# Designing a minibinder against an ArsR/SmtB family regulator

A histidine near the end of the target chain stands out in this site: the starting binder meets it with two hydrogen bonds and surrounds it with side chains from three helices. The target is an ArsR/SmtB family metalloregulatory transcription factor from Actinomycetes, and the binder has 93 residues in four helices. All structures and outcomes here are computer predictions, not measurements.

Target: MQGLASPARIHILACLLQSPCPVGELTEDLTLGQPTVSHHLRLLRHVGLVTGRRARRDGRSVVYALHDAHVAALLQQVLAHVHHGDRA

Starting binder: HPRSHVLKLLRELFSDPSLQKFFQFALKVIPAWIKAKRSGSKSAKKRFREAIDEAKKRMKEYLKNASEPDKESAERLVRNMLEVIDSMDESLQ

A model of the two together, with the target as the first chain:
Amino acid sequence: MQGLASPARIHILACLLQSPCPVGELTEDLTLGQPTVSHHLRLLRHVGLVTGRRARRDGRSVVYALHDAHVAALLQQVLAHVHHGDRA
Amino acid sequence: HPRSHVLKLLRELFSDPSLQKFFQFALKVIPAWIKAKRSGSKSAKKRFREAIDEAKKRMKEYLKNASEPDKESAERLVRNMLEVIDSMDESLQ
């Protein structure tokens, strides 16, 4: 498997498509351990698919988001296809 | 429950190996594009072009394997994906 497209990383990207969120919310939403989610976020950030920004209110937590509208658009096309094309 | 709906769709997506492969190649295009934008170098732009060529090859293979009733949906996906890729390419000008 190529390193960018594991099930866990795609789960993270789809969650971030709905809204930016801190790692704690991702671990709860995905039912994954925080070290696992943090590992995938570091890889996604390294290749430029996500960005991290310190939360303005407390400055300690990092909020992750998709890097760009083009990233979001590609993910949405794949998800729309799965939703409409394969299921009854 | 938007996040639980998205998670359900992802589980269904990963039951289809053809979509997994297609998604994997689309995700290679994005990082290559970001590197080309950041650096502006000829080598980064060349790698972006190579990623586009590979993605188009995989999209053609996906369409070859699609049959009715899935053919129309597959054609729409490929068309829309190509439009996004063209927009990314234009942003490098």
């Amino acid at each position: 498997m190529q390193g960018l497209a594991s099930p866990a990383r795609i789960h993270i990207l789809a969650c971030l498509l709905q809204s930016p969120c801190p790692v704690g919310e991702l671990t709860e939403d995905l039912t994954l351990g925080q070290p696992t989610v943090s590992h995938h976020l570091r890889l996604l950030r390294h290749v430029g698919l996500v960005t991290g920004r310190r939360a303005r209110r407390d400055g300690r937590s990092v909020v992750y988001a998709l890097h760009d509208a083009h990233v979001a658009a590609l993910l949405q096309q794949v998800l729309a296809h799965v939703h409409h094309g394969d299921r009854a | 429950h938007p996040r639980s709906h998205v998670l359900k769709l992802l589980r269904e997506l990963f039951s289809d190996p053809s979509l997994q492969k297609f998604f994997q190649f689309a995700l290679k295009v994005i990082p290559a594009w970001i590197k080309a934008k950041r650096s502006g170098s000829k080598s980064a732009k060349k790698r972006f072009r190579e990623a586009i060529d590979e993605a188009k090859k995989r999209m053609k293979e996906y369409l070859k394997n699609a049959s009715e009733p899935d053919k129309e949906s597959a054609e729409r996906l490929v068309r829309n994906m190509l439009e996004v890729i063209d927009s990314m390419d234009e942003s490098l000008q």

Every mutation is in the binder, and each design is built on, and compared with, the best design so far.

## K28→F + K37→Y + N80→S

In helix 2, K28 has no steady contact and K37 grazes target D68. N80, in helix 4, hydrogen-bonds to target Q77. Are these mutations likely to make the binder stickier?

Prediction: No, likely less sticky, so the starting design stays.

The model cannot place this variant reliably. The shorter serine may fall short of Q77, though either new aromatic could also be responsible.

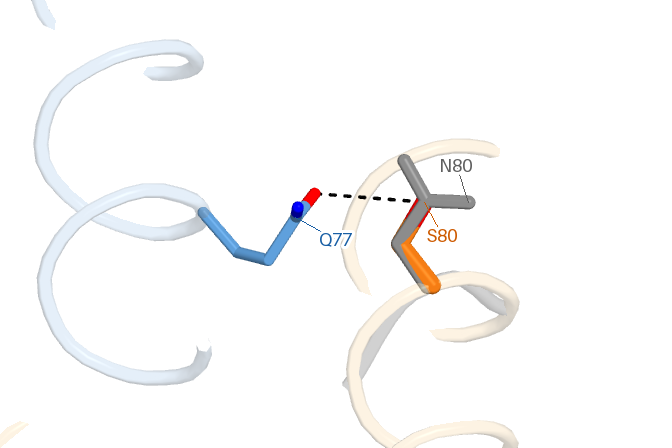
N80→S beside target Q77, with the old side chain gray, the new one orange and target residues blue. Each close-up shows one of several predicted models, with close polar atoms joined by dashes; some don't hold up in repeat predictions, and the text doesn't count them.

## I34→E + V84→I

I34, in helix 2, rests on target G48, while V84, in helix 4, meets target H70, A73 and L74. Is this variant better, worse or the same for binding?

Prediction: Better, and both mutations are kept.

E34 hydrogen-bonds to target H67, despite lying near the like charge of D68. I84 keeps valine's partners, although binder S87 loses its bond to target H70. The new polar contact, a fuller hydrophobic fit, or both may help.

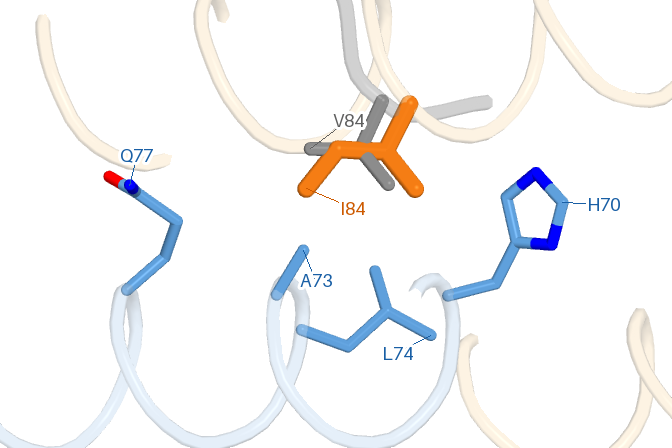
V84→I with target H70, A73, L74 and Q77.

## L10→Y + L13→I + A26→G

In helix 1, L10 lies against target I10, H11 and A14, and L13 against V78. A26, in helix 2, brushes target L74. Where does this variant land relative to the best design so far?

Prediction: Far below it, and it is dropped.

No reliable complex emerges. Tyrosine may crowd the leucine's place, and glycine may loosen its helix.

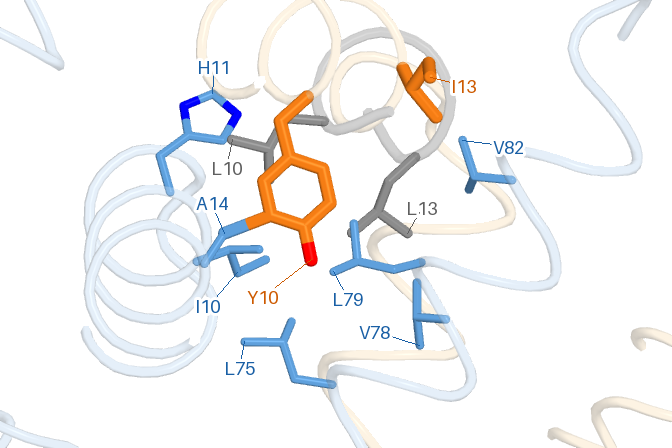
L10→Y + L13→I with target I10, H11, A14, L75, V78, L79 and V82.

## L7→F + E12→K

Both sit in helix 1. L7 touches target H11, and E12 touches target V82 and the similarly charged D86. What happens to complex formation?

Prediction: It is favoured, and both mutations carry forward.

F7 spreads across target P7, I10 and H11, while K12 forms a salt bridge with D86. Broader packing and turning repulsion into attraction are both plausible contributors.

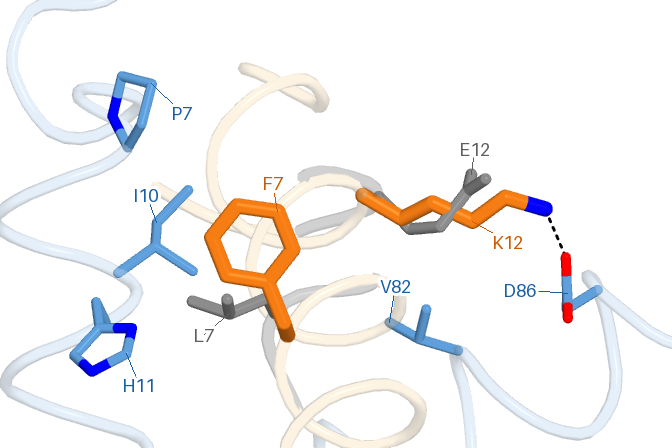
E12→K + L7→F with target P7, I10, H11, V82 and D86, the old binder laid onto the new pose.

## V6→N + F23→K + A26→K

V6, in helix 1, contacts target A14. In helix 2, F23 nestles among target L49, L74, L75 and V78, and A26 grazes L74. Is the binder likely to become stickier?

Prediction: No, likely far less sticky, so the design is discarded.

The model finds no convincing arrangement. Two lysines facing a greasy surface would be costly to bury, though asparagine also removes nonpolar character.

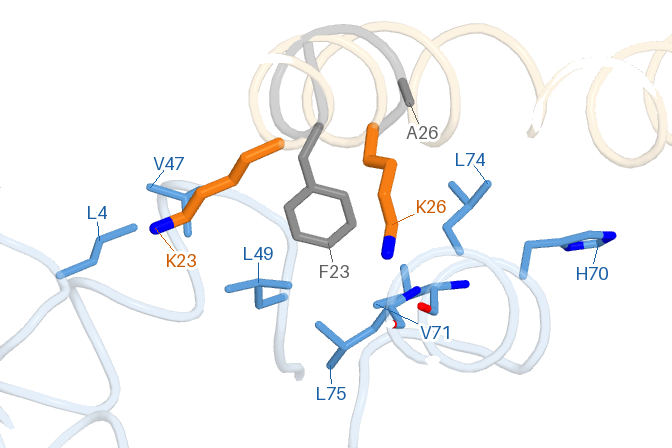
F23→K + A26→K laid onto the earlier pose, with target L4, V47, L49, H70, V71, L74 and L75.

## R76→Q + L77→H

In helix 4, R76 only skims target H84, whereas L77 presses on target Q77, V78 and H81. Is the variant better, worse or the same?

Prediction: Worse, so neither mutation is kept.

Q76 makes no steady contact. H77 touches target A80 and H81 but leaves V78, and binder L19 loses V78 and H81. The more polar histidine may disturb this hydrophobic cluster.

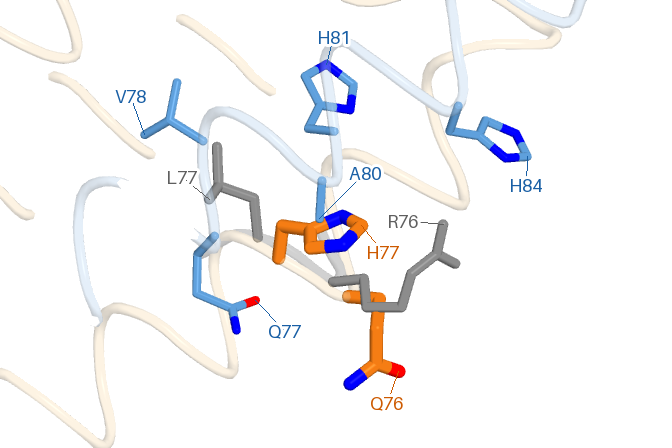
L77→H + R76→Q with target Q77, V78, A80, H81 and H84.

## R3→W + L9→I + L77→F

R3, in the opening loop, touches target C15, hydrogen-bonds to Q18 and forms a salt bridge with D29. L9, in helix 1, meets target V82 and H83, and L77 meets Q77, V78 and H81. Where does this variant land?

Prediction: Far below the best design so far, which stays.

Its placement is too uncertain to read contacts. Tryptophan cannot replace the salt bridge, and a ring may fit position 77 poorly.

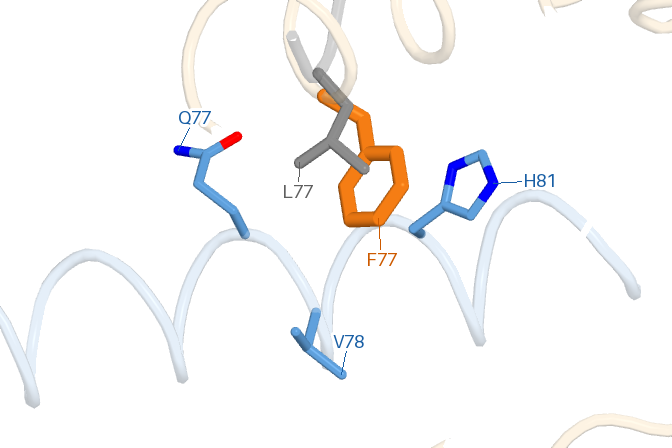
L77→F with target Q77, V78 and H81.

## R3→H + F23→L + P31→A

R3 reaches target C15, Q18 and D29, and F23 sits among target L49, L74, L75 and V78. P31, in helix 2, has no steady partner. How does complex formation respond?

Prediction: It is strongly favoured, and all three mutations are adopted.

The binder shifts on the target. H3 hydrogen-bonds to Q18 and D29, L23 meets I10 and L74, and A31 reaches V47. Binder F7 gains target C15 and L30. Removing proline may regularize helix 2 while the smaller leucine lets it resettle, but their effects cannot be separated.

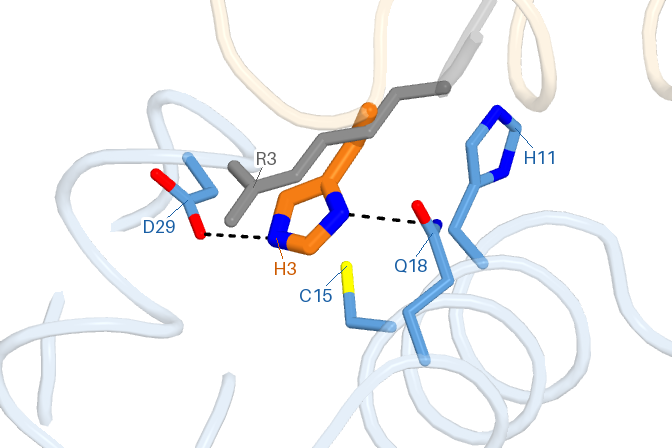
R3→H with target H11, C15, Q18 and D29.

## Q24→D + P69→K + D89→E

Q24, in helix 2, hydrogen-bonds to the target backbone at M1, L4 and A5. In helix 4, P69 grazes target H84 and D89 has no steady contact. Is a stickier binder likely?

Prediction: Yes, likely stickier, and this becomes the best design so far.

D24 keeps the bonds to L4 and A5, while K69 and E89 have no lasting partners. Binder L27 gains target L49, and binder K28 gains L4. Aspartate's short side chain may hold the exposed backbone more snugly, though the contacts do not fully explain the gain.

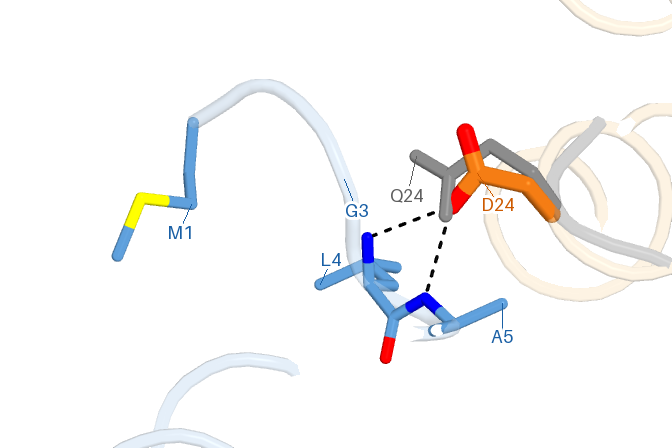
Q24→D with target M1, G3, L4 and A5.

## Y62→V + D70→H

Y62, in helix 3, leans on and hydrogen-bonds to target H81. D70, in helix 4, brushes target H81 and H84. Is binding better, worse or the same?

Prediction: About the same, so the best design so far is retained.

V62 loses contact, binder H70 touches target G85, and binder F22 picks up target L74 and V78. The tyrosine's bond may be dispensable, or these gains may offset it.

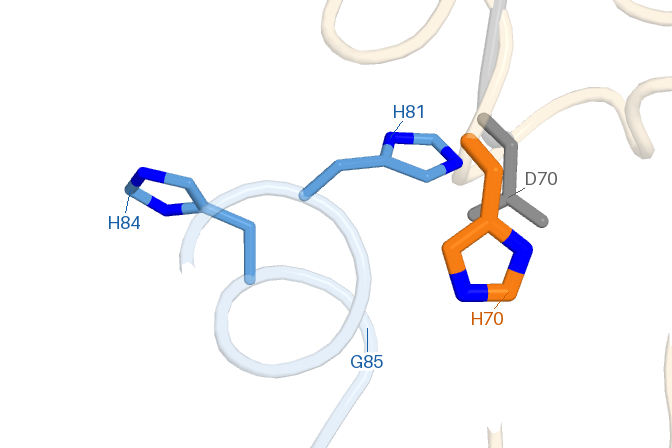
D70→H with target H81, H84 and G85.

## K28→Y + D70→V

K28 now rests on target L4, and D70 lightly touches target H81 and H84. Where does this variant land?

Prediction: On par with the best design so far, and it is not adopted.

Y28 adds target M1, and V70 settles against H81. These contacts may be too peripheral to matter.

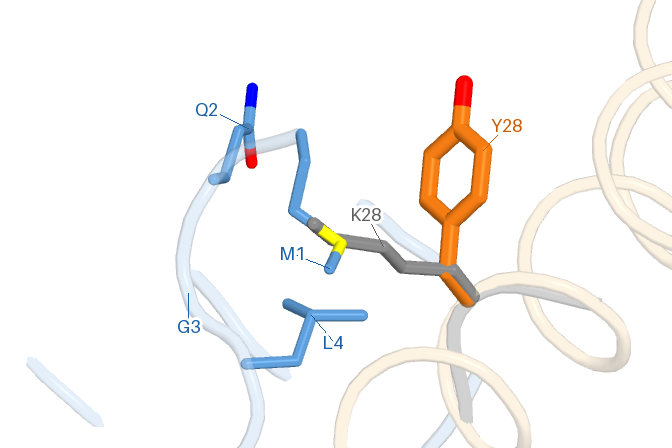
K28→Y with target M1, Q2, G3 and L4.

## L9→P + I30→N

L9 contacts target L79, V82 and H83. I30, in helix 2, fits among target L49, H70, V71 and L74. What is the effect on complex formation?

Prediction: It is disfavoured, and the design is set aside.

P9 only skims L79 and V82, and N30 retains just L49 and L74. Binder F7 and L10 also lose contacts. Proline probably distorts helix 1, and asparagine brings a polar amide to a hydrophobic patch.

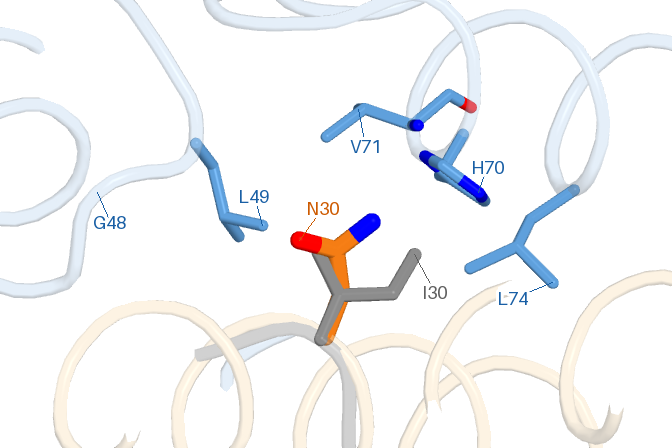
I30→N with target G48, L49, H70, V71 and L74.

## L13→V + L19→Q + A74→V

L13 and helix 2's L19 both lie against target V78, with L19 also on H81. A74, in helix 4, grazes target H81. Are these mutations likely to make the binder stickier?

Prediction: No, likely much less sticky, so none is kept.

All three new side chains make only glancing contact, and binder Y62 stops packing against target H81. Shortening one leucine and making another polar probably undoes the cover over V78.

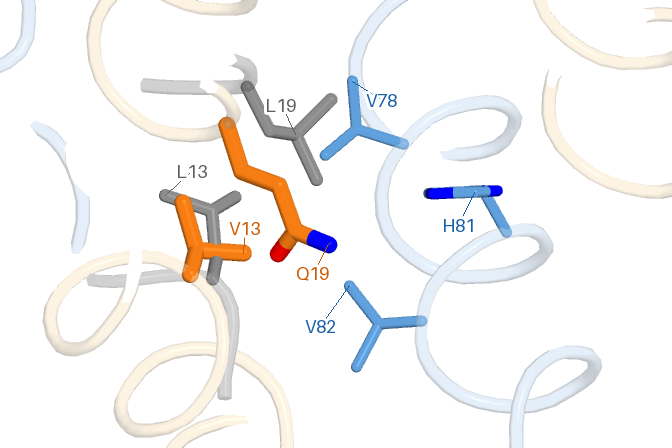
L19→Q + L13→V with target V78, H81 and V82.

## H5→V + S73→L

H5, in helix 1, brushes target H83, and S73, in helix 4, hydrogen-bonds to target H81. Is the variant better, worse or the same?

Prediction: Far worse, leaving the best design so far in place.

The model settles on no dependable complex. Leucine removes the hydroxyl and may crowd H81, although V5 could contribute.

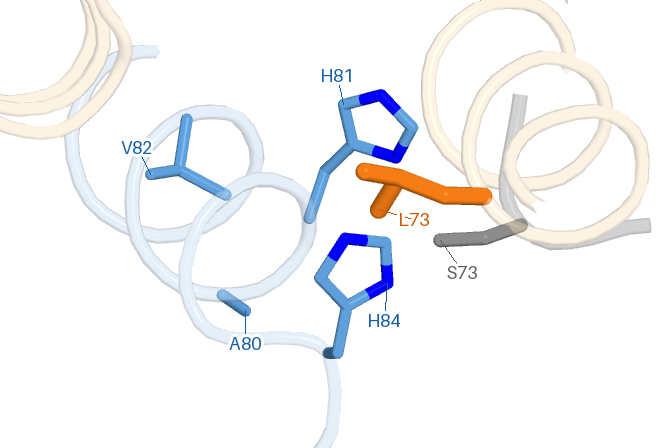
S73→L laid onto the earlier pose, with target A80, H81, V82 and H84.

## H3→R + I30→V

H3 touches target C15 and Q18 and hydrogen-bonds to D29. I30 meets target L49, H70, V71 and L74. Where does this variant land?

Prediction: About level with the best design so far, which stays.

R3 forms salt bridges with target E25 and D29 and hydrogen-bonds to S19 and the C15 backbone. V30 keeps only L49. A polar gain may balance a packing loss, or neither may matter much.

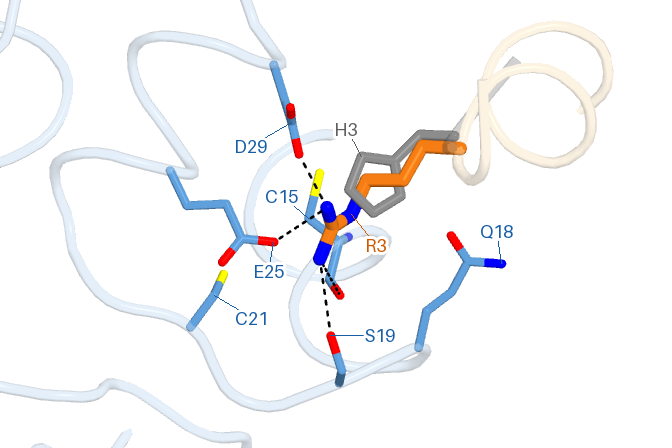
H3→R with target C15, Q18, S19, C21, E25 and D29.

## D70→Q + M88→S

D70 skims target H81 and H84, while M88, in helix 4, rests on target H70. How does complex formation fare?

Prediction: It is strongly disfavoured, and both mutations are dropped.

No trustworthy placement results. Since binder position 70 accepted histidine and valine in other combinations, losing methionine's long nonpolar side chain is the likelier cause.

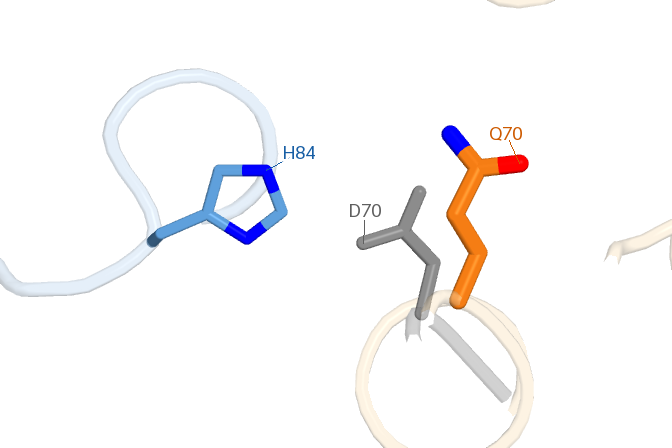
D70→Q laid onto the earlier pose, with target H84.

## R38→T + N80→Y + M88→H

R38, in helix 2, grazes target G48. N80 hydrogen-bonds to target Q77, and M88 lies on target H70. Is the binder likely to be stickier?

Prediction: No, likely far less sticky, so nothing carries forward.

The model cannot position this variant with confidence. Positions 80 and 88 have each featured in another unfavourable design, suggesting that the amide and the methionine suit their partners.

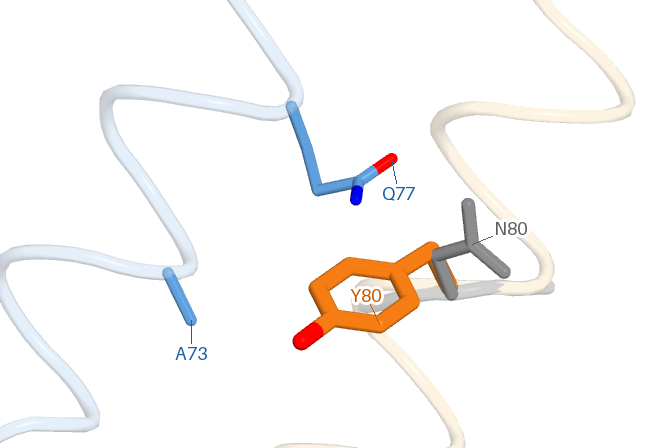
N80→Y laid onto the earlier pose, with target A73 and Q77.

## A31→M + E34→A

A31 touches target V47. E34 contacts target G48 and hydrogen-bonds to H67, close to D68. Is this variant better, worse or the same?

Prediction: Far worse, and it is not kept.

M31 adds target L4, but A34 loses all steady contact. The missing bond to H67 may be costly, or methionine may be too bulky.

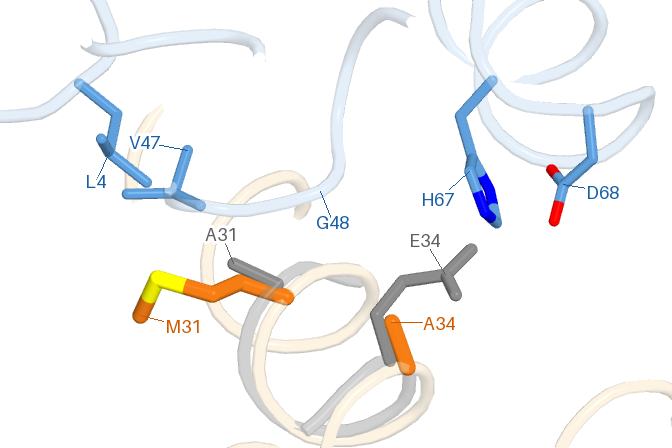
E34→A + A31→M with target L4, V47, G48, H67 and D68.

## The resulting binder

The overall best is the design reached with Q24→D + P69→K + D89→E. It is predicted to bind far better than the start, with a confidently modelled interface. It also carries I34→E + V84→I, L7→F + E12→K, and R3→H + F23→L + P31→A, although K12's salt bridge does not persist.

Final binder: HPHSHVFKLLRKLFSDPSLQKFLDFALKVIAAWEKAKRSGSKSAKKRFREAIDEAKKRMKEYLKNASEKDKESAERLVRNMLEIIDSMEESLQ

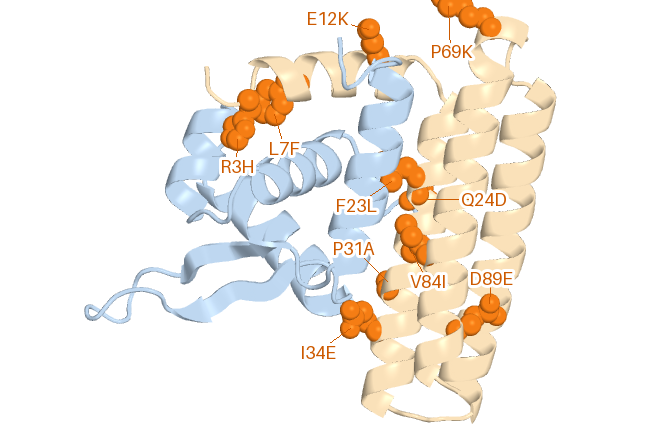
The final complex, with the target pale blue, the binder pale orange and side chains that differ from the start as orange spheres.

## What this target wants

Mutations always came in groups, so preferences at single positions are inferences. The predictions favour a hydrophobic centre: binder leucines 9, 10, 13, 19, 23, 27 and 77, with I30, cover target I10, L49, L74, V78 and V82. Binder F7 extends this surface over target H11, C15 and L30, while I84 and M88 meet target H70. Alanine suits binder position 31, beside target V47.

Around that centre, the predictions favour well-placed polar groups: binder histidine or arginine at 3 for target D29, D24 for the backbone of L4 and A5, E34 for H67, S73 for H81 and N80 for Q77. Binder positions 28, 62 and 70 appear more forgiving.

They disfavour charged or polar side chains in the hydrophobic centre, proline or glycine at helical contact positions, and larger side chains at binder positions 10, 73 and 77.